# Shaping a nanobody against the beta-2-syntrophin PH domain

The target is the pleckstrin homology (PH) domain of mouse beta-2-syntrophin, a scaffolding protein. The site spans strands near its N-terminus, adjoining loops and a helix.

Target sequence: EVKHIAWLAEQAKLDGGRQQWRPVLMAVTEKDLLLYDCMPWTRDAWASPCHSYPLVATRLVHSGSGCRSPSLGSDLTFATRTGSRQGIEMHLFRVETHRDLSTWTRILVQGCH

Starting nanobody: QVQLQESGGGLVQAGGSLRLSCAASGNIFRILGMGWYRQAPGKEREFVASIASNGVIKYADSVKGRFTISRDNAKNTVYLQMNSLKPEDTAVYYCAVLVILTRGGISVEIYWGQGTQVTVSS

Co-folded model of the target and the binder:
Amino acid sequence: EVKHIAWLAEQAKLDGGRQQWRPVLMAVTEKDLLLYDCMPWTRDAWASPCHSYPLVATRLVHSGSGCRSPSLGSDLTFATRTGSRQGIEMHLFRVETHRDLSTWTRILVQGCH
Amino acid sequence: QVQLQESGGGLVQAGGSLRLSCAASGNIFRILGMGWYRQAPGKEREFVASIASNGVIKYADSVKGRFTISRDNAKNTVYLQMNSLKPEDTAVYYCAVLVILTRGGISVEIYWGQGTQVTVSS
Repeated sequence: EVKHIAWLAEQAKLDGGRQQWRPVLMAVTEKDLLLYDCMPWTRDAWASPCHSYPLVATRLVHSGSGCRSPSLGSDLTFATRTGSRQGIEMHLFRVETHRDLSTWTRILVQGCH
Repeated sequence: QVQLQESGGGLVQAGGSLRLSCAASGNIFRILGMGWYRQAPGKEREFVASIASNGVIKYADSVKGRFTISRDNAKNTVYLQMNSLKPEDTAVYYCAVLVILTRGGISVEIYWGQGTQVTVSS
């Protein structure tokens, strides 16, 4: 069961050391945070997220305040930390509106803590 | 419970243009994306173009620079402007929509149109 699903951007590092914000479709289920890097037009695509992070091992570690001033840059971001046997992963996301930031922040605090 | 109404197909000479449209209606809480696929006889259905609700657009390499996808959010309608048509573009074109049907994120569904024939004569 999907609790919330929406498009947002994830910070990614490309070959050559460049950084970009790439669009991802993020879904939160009861147990998992799922990322899709393109529209999942088939059931097989839905079953194959590019990343799956268990909520029990995931923490919200940064949440921007939202900002009405565009000169401040990346204040519509939040970050997660996921622990596993392979180590710790940190991920930075950006949304388009303060409402979207508040929605994701609330859902992740409820699901991760 | 979602209906897709496609229009705009037909017969056109090479080099010509057509505009396809597809309107989604019914019990839709939110659209996540809309797009177009096509299928020529004897071939598998292939991706043509898509537009996500966040505005991200993708095209197949074979149509870049010739086709333009756009959307009217108020009407839940996607358009495909097809310019500089080639005989190789001959196919049945299918509209697709990825939707959320109900609040609470319970139902994410994919709907396909019945298809519209595009025929490009040399």

Every structure and binding effect here is calculated, not measured. Numbering is sequential along each chain, with no antibody scheme.

Initially, the nanobody's CDR1 meets the target's Ile5 and Trp7, CDR2 covers Trp7 and Pro23, and CDR3 reaches Ile5, Met39, Pro40, Trp41 and Trp46. All swaps are in the nanobody. Each variant is compared with the parent, the best design so far, which stays unless replaced.

## CDR3 and its neighbours

Gly104→Leu/Gly105→Ser/Val108→Leu computes as negative for binding against the parent. Leu104 makes no steady contact, and Ser105 only grazes the target's Glu1. Leu108 keeps the target's Trp46 and adds Ile5, while Ile106 gains the target's His4. However, Leu98 loses Trp46, so the new packing may displace a more useful contact.

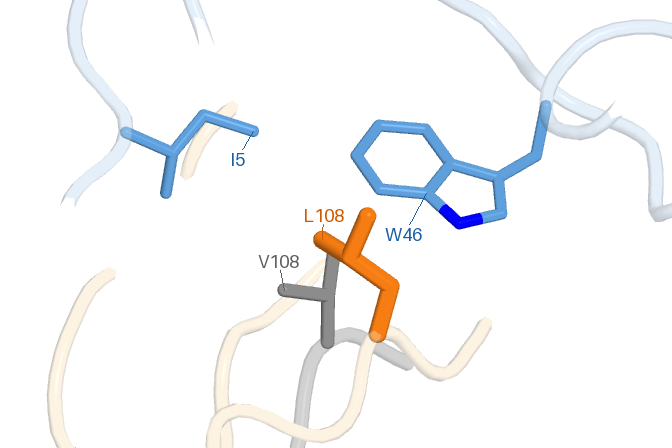
Val108→Leu beside the target's Ile5 and Trp46, with the old side chain gray, the new one orange and target residues blue. Throughout, dashed lines are the polar contacts of just the one model drawn; the discussion ignores those that don't recur across predictions.

The Gly33→Ile/Leu98→Ser/Ile110→Val swaps sharply reduce predicted affinity. No reliable pose emerges. In the parent, Leu98 lies against the target's Met39, Pro40, Trp41 and Trp46, and Ile110 also covers Trp41. Shrinking both plausibly strips hydrophobic packing, though added bulk at CDR1 position 33 could also be responsible.

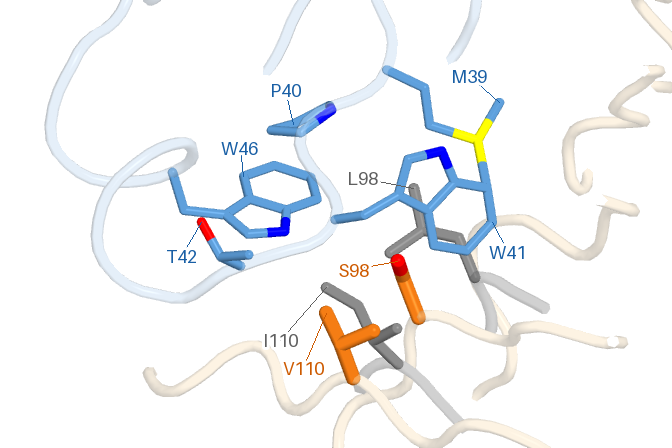
Leu98→Ser/Ile110→Val near the target's Met39, Pro40, Trp41 and Trp46.

In this model, Gly33→Arg/Ala52→Gly/Gly104→Ser appears to leave the nanobody much worse at binding. The complex cannot be placed with confidence. Gly33 originally skims the target's Met39 and Trp41, where a long, charged arginine may not fit. Glycine at CDR2 position 52 also removes a methyl group that rested on the target's Trp7.

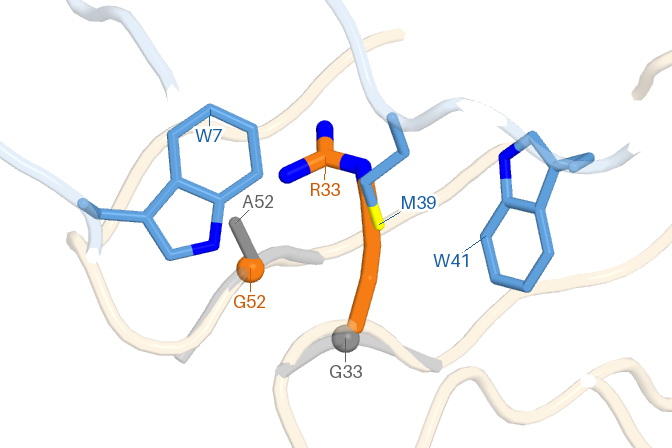
Gly33→Arg/Ala52→Gly, laid onto the parent's pose, with the target's Trp7, Met39 and Trp41.

For Ile106→Leu/Val108→Pro, we'd expect far weaker binding than the parent's. Again the pose is uncertain. The parent's Ile106 merely brushes the target's Val2, while Val108 sits against its Trp46. Proline restricts the backbone and lacks an amide hydrogen, so it may distort CDR3.

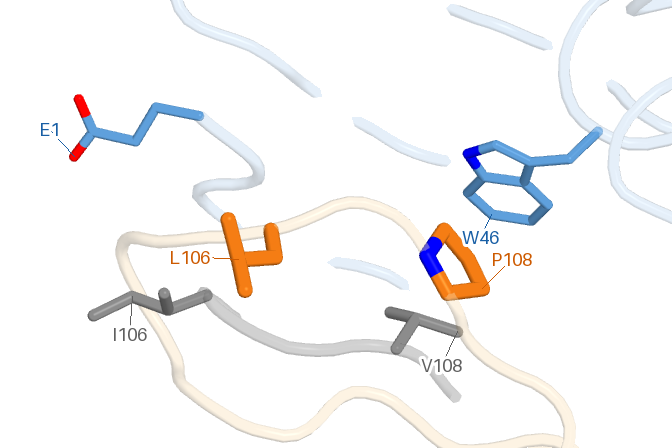
Ile106→Leu/Val108→Pro near the target's Glu1 and Trp46.

## The Trp7 face and the Trp41 patch

Computed against the parent, Asn54→Ile is positive for binding. This CDR2 residue keeps its contact with the target's Trp7 and now reaches Pro23. A hydrocarbon side chain probably suits those two rings better than a polar amide does. This variant becomes the parent.

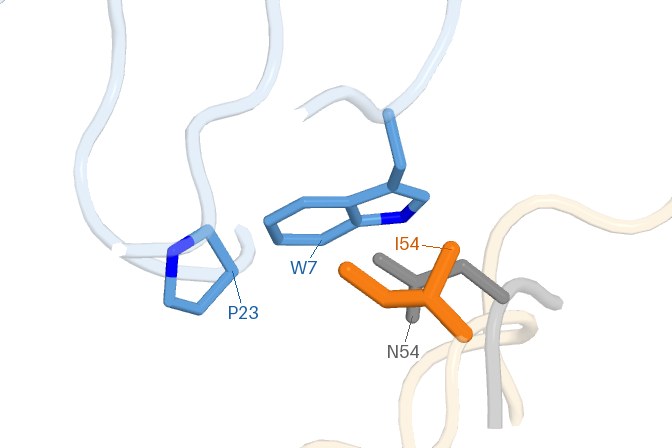
Asn54→Ile beside the target's Trp7 and Pro23.

The Val56→Ile/Leu98→Phe pair is roughly neutral for predicted affinity. Ile56 adds the target's Trp7 to its Pro23 contact, and Phe98 picks up Pro40 alongside Met39, Trp41 and Trp46. Meanwhile Val108 loses a contact it had with the target's Ile5. Larger hydrophobes seem tolerated without net benefit, and neither is kept.

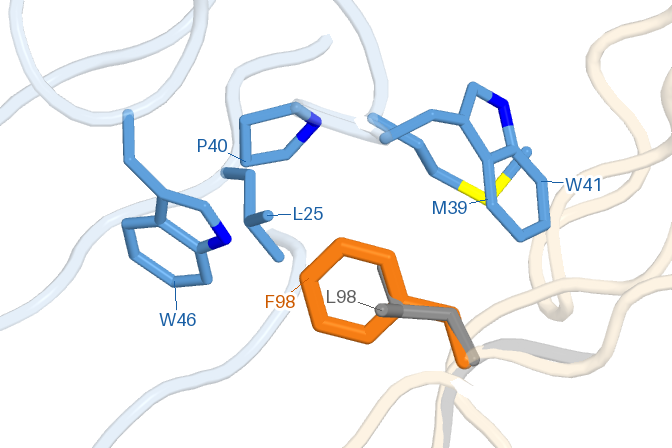
Leu98→Phe among the target's Leu25, Met39, Pro40, Trp41 and Trp46.

Ala52→Ser/Ile100→Val/Ile106→Leu appears to make the modelled nanobody a better binder. Ser52 adds the target's Met39 to its Trp7 contact, Val100 retains the target's Ile5, and Leu106 lightly follows Glu1 through His4. CDR1's Arg30 also gains a hydrogen bond to the target's Ile5 backbone. These small changes may seat the loops better, and all three carry forward.

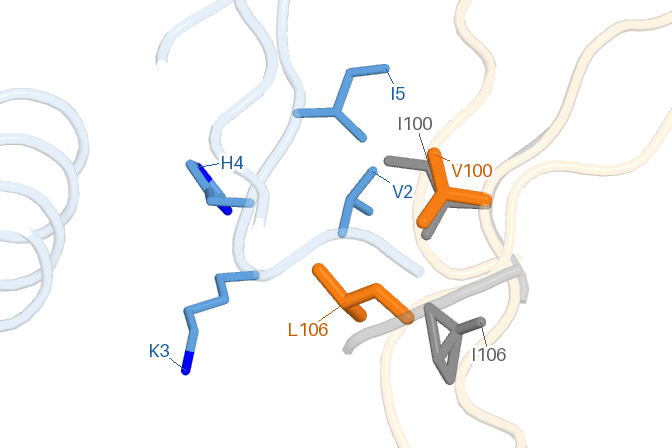
Ile100→Val/Ile106→Leu along the target's Val2, Lys3, His4 and Ile5.

With Ala96→Tyr/Ile110→Leu, expected binding is much weaker than the parent's. Both CDR3 positions lie against the target's Trp41 before and after, so the contacts don't explain the drop. Tyrosine may be too bulky for a space that alanine occupied.

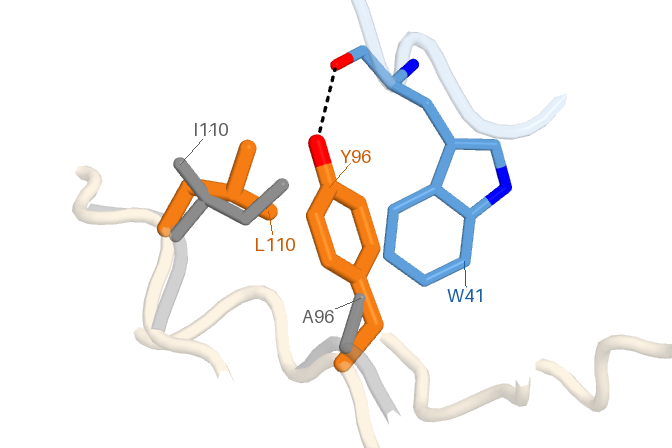
Ala96→Tyr/Ile110→Leu around the target's Trp41.

The reversion Ser52→Ala computes as about flat for binding. Alanine keeps the target's Trp7 but gives up Met39, while Leu106 gains a backbone hydrogen bond with the target's Glu1. This suggests that the earlier three-swap gain owed more to positions 100 and 106 than to serine. The parent keeps Ser52.

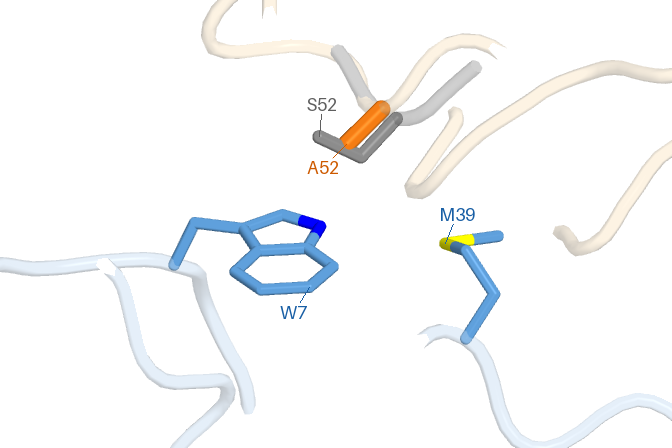
Ser52→Ala beside the target's Trp7 and Met39.

## CDR1 and the Trp41 backbone

The Arg30→Gly/Leu32→Tyr/Gly105→Glu swaps greatly lower predicted affinity. No dependable pose is found. In the parent, Arg30 hydrogen-bonds to the target's Ile5 backbone and touches Ala6. Leu32 nestles against the target's Ile5 and Leu25, with a backbone hydrogen bond to Trp7. Losing the arginine or crowding in a tyrosine could unseat CDR1, and Glu105 may add repulsion near the target's Glu1.

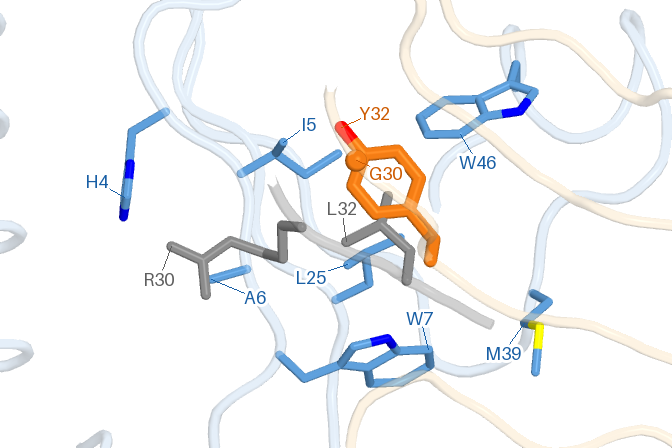
Arg30→Gly/Leu32→Tyr near the target's Ile5, Ala6, Trp7 and Leu25.

In the model, Gly33→Val alone leaves the nanobody far worse at binding. Glycine's light touch on the target's Met39 and Trp41 gives way to an unresolved pose. There may be no room for a bulky side chain here, which also fits the isoleucine and arginine variants.

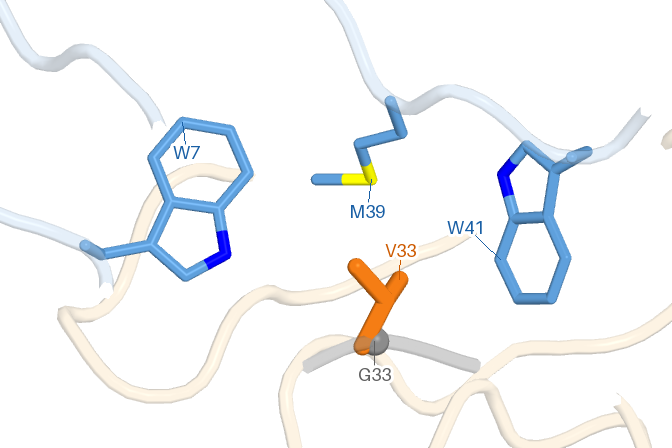
Gly33→Val near the target's Trp7, Met39 and Trp41.

For Thr102→Leu/Ile110→Thr, we'd expect stronger binding than the parent's. Position 102 has no steady contact either way. Thr110 preserves isoleucine's packing on the target's Trp41 and adds a hydrogen bond to that residue's backbone, although Ser50 loses its own Trp41 contact. The new bond is a plausible cause, but it is not isolated. Both swaps enter the parent.

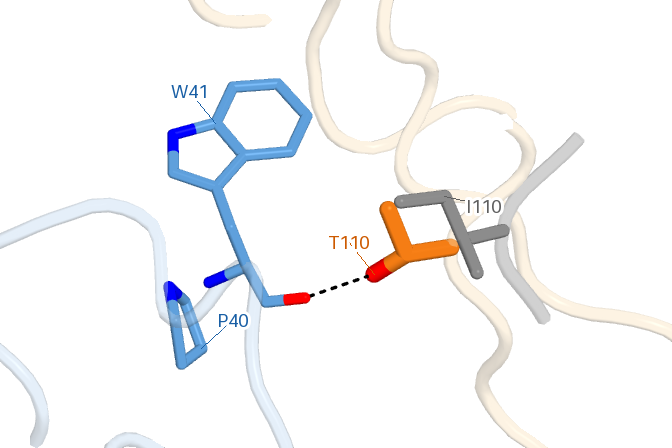
Ile110→Thr beside the target's Pro40 and Trp41.

## Side chains around the two tryptophans

Computed against this parent, Ser52→Glu is negative for binding. Glutamate keeps the target's Trp7 and reaches Met39, which the parent's serine no longer does. Placing a larger, charged group against these nonpolar residues probably costs more than the contact returns.

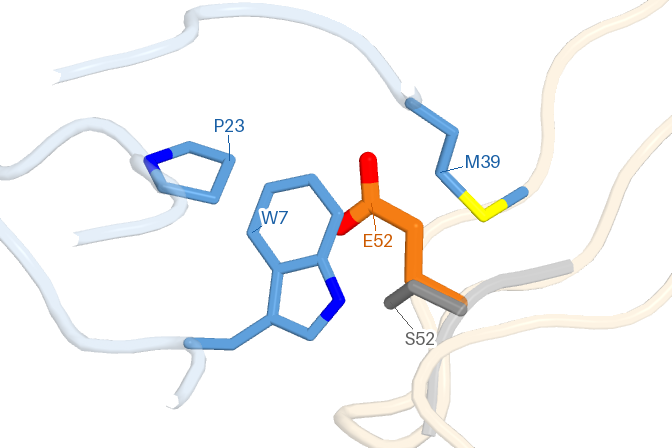
Ser52→Glu near the target's Trp7, Pro23 and Met39.

The Leu32→Phe swap strongly reduces predicted affinity. Phenylalanine retains the target's Ile5 and Leu25 and the backbone bond to Trp7, and adds packing on Ala6 and Trp7. Yet Leu106 loses the target's Val2. The ring may shift the nanobody's seating, a reminder that more contact need not mean a better fit.

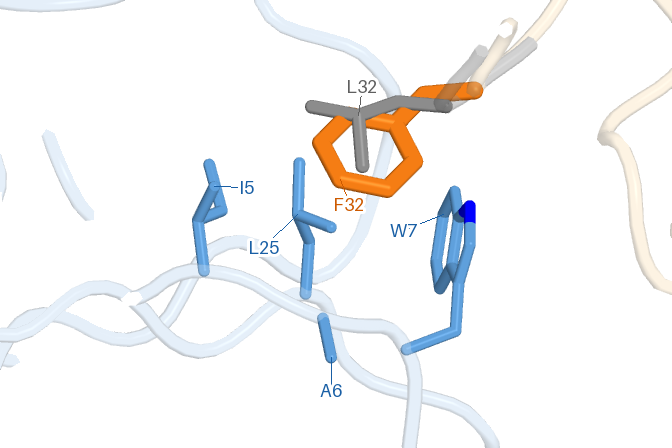
Leu32→Phe among the target's Ile5, Ala6, Trp7 and Leu25.

In this model, Ser53→Ala/Thr110→Ser appears to bind less well. Position 53 only grazes the target's Trp7 in either form. Ser110 keeps the hydrogen bond to the target's Trp41 but loses the packing, suggesting that threonine's methyl group matters. A new bond from Lys58 to the target's Asp37 backbone does not appear to compensate.

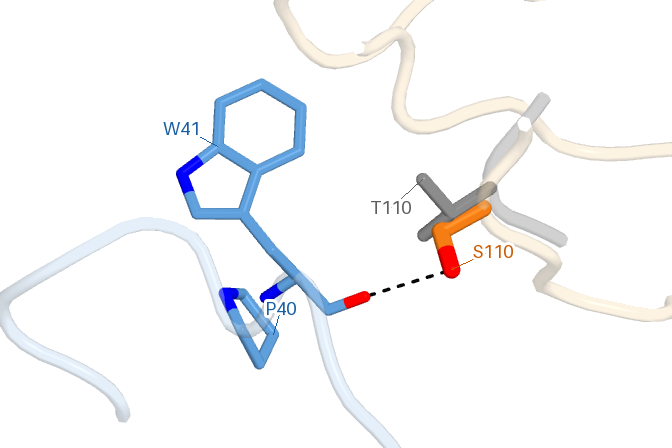
Thr110→Ser beside the target's Pro40 and Trp41.

With Met34→Gly/Ser52→Leu/Ser53→Tyr, we'd expect binding well below the parent's. Leu52 adds the target's Met39 to its Trp7 contact, Tyr53 loses serine's faint touch on Trp7, and position 34 still skims the target's Met39 and Trp41. Such modest changes hardly explain the loss. Met34 usually points into a nanobody's core, so glycine may loosen the support for CDR1.

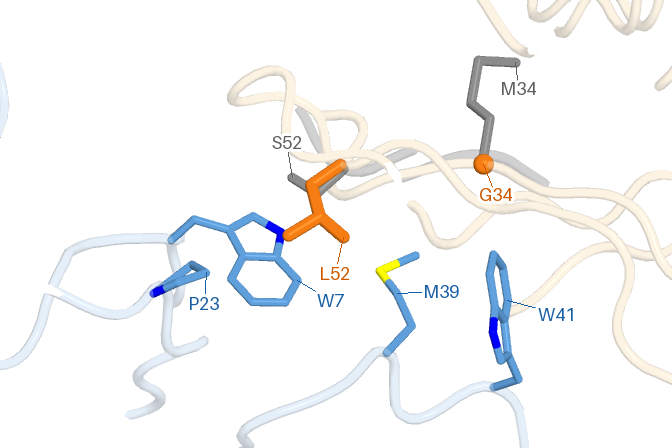
Met34→Gly/Ser52→Leu near the target's Trp7, Pro23, Met39 and Trp41.

Leu32→Val/Leu98→Met computes as strongly negative for binding. Met98 meets the same target residues as leucine did. Val32 keeps the target's Leu25 and the backbone bond to Trp7, but trades Ile5 for packing on Trp7 and Met39. Valine may be too short to fill leucine's place, though methionine's flexibility could also contribute.

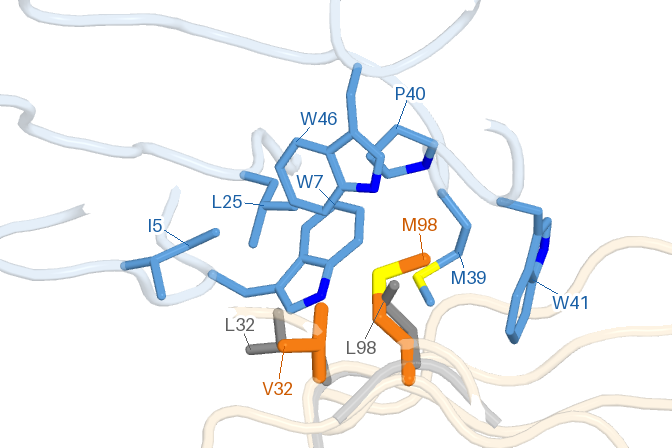
Leu32→Val/Leu98→Met with the target's Ile5, Trp7, Leu25, Met39, Trp41 and Trp46.

## What the site asks of a binder

The best design carries Ala52→Ser/Asn54→Ile/Ile100→Val/Thr102→Leu/Ile106→Leu/Ile110→Thr. It is predicted to bind far better than the starting nanobody, with moderate confidence in the modelled interface.

Final nanobody: QVQLQESGGGLVQAGGSLRLSCAASGNIFRILGMGWYRQAPGKEREFVASISSIGVIKYADSVKGRFTISRDNAKNTVYLQMNSLKPEDTAVYYCAVLVVLLRGGLSVETYWGQGTQVTVSS

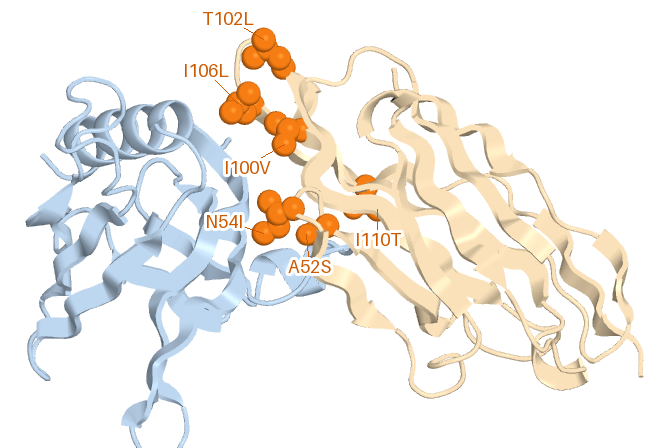
The final complex, with the target pale blue, the nanobody pale orange and side chains that differ from the start as orange spheres.

The predictions favor closely fitted, mostly aliphatic side chains. In CDR1, they favor Leu32 against the target's Ile5 and Leu25, bonded through its backbone to Trp7, followed by Gly33. In CDR2, they favor alanine or serine at 52 and hydrophobic Ile54 over the target's Trp7, with Val56 on Pro23.

The target's Trp41 is covered by framework Tyr37, a small Ala96, a substantial hydrophobe such as Leu98, and Thr110, which offers both packing and a hydrogen bond. Val100 and Val108 cover the target's Ile5, and Val108 shares Trp46 with Leu98. Leu106 forms backbone hydrogen bonds with the target's Glu1 and Val2.

The clearest things to avoid are bulk at 33, an aromatic ring at 32 and glutamate at 52. Tyrosine at 96, serine at 98, proline at 108 and glycine at 34 are also suspect, although each was seen only alongside other swaps.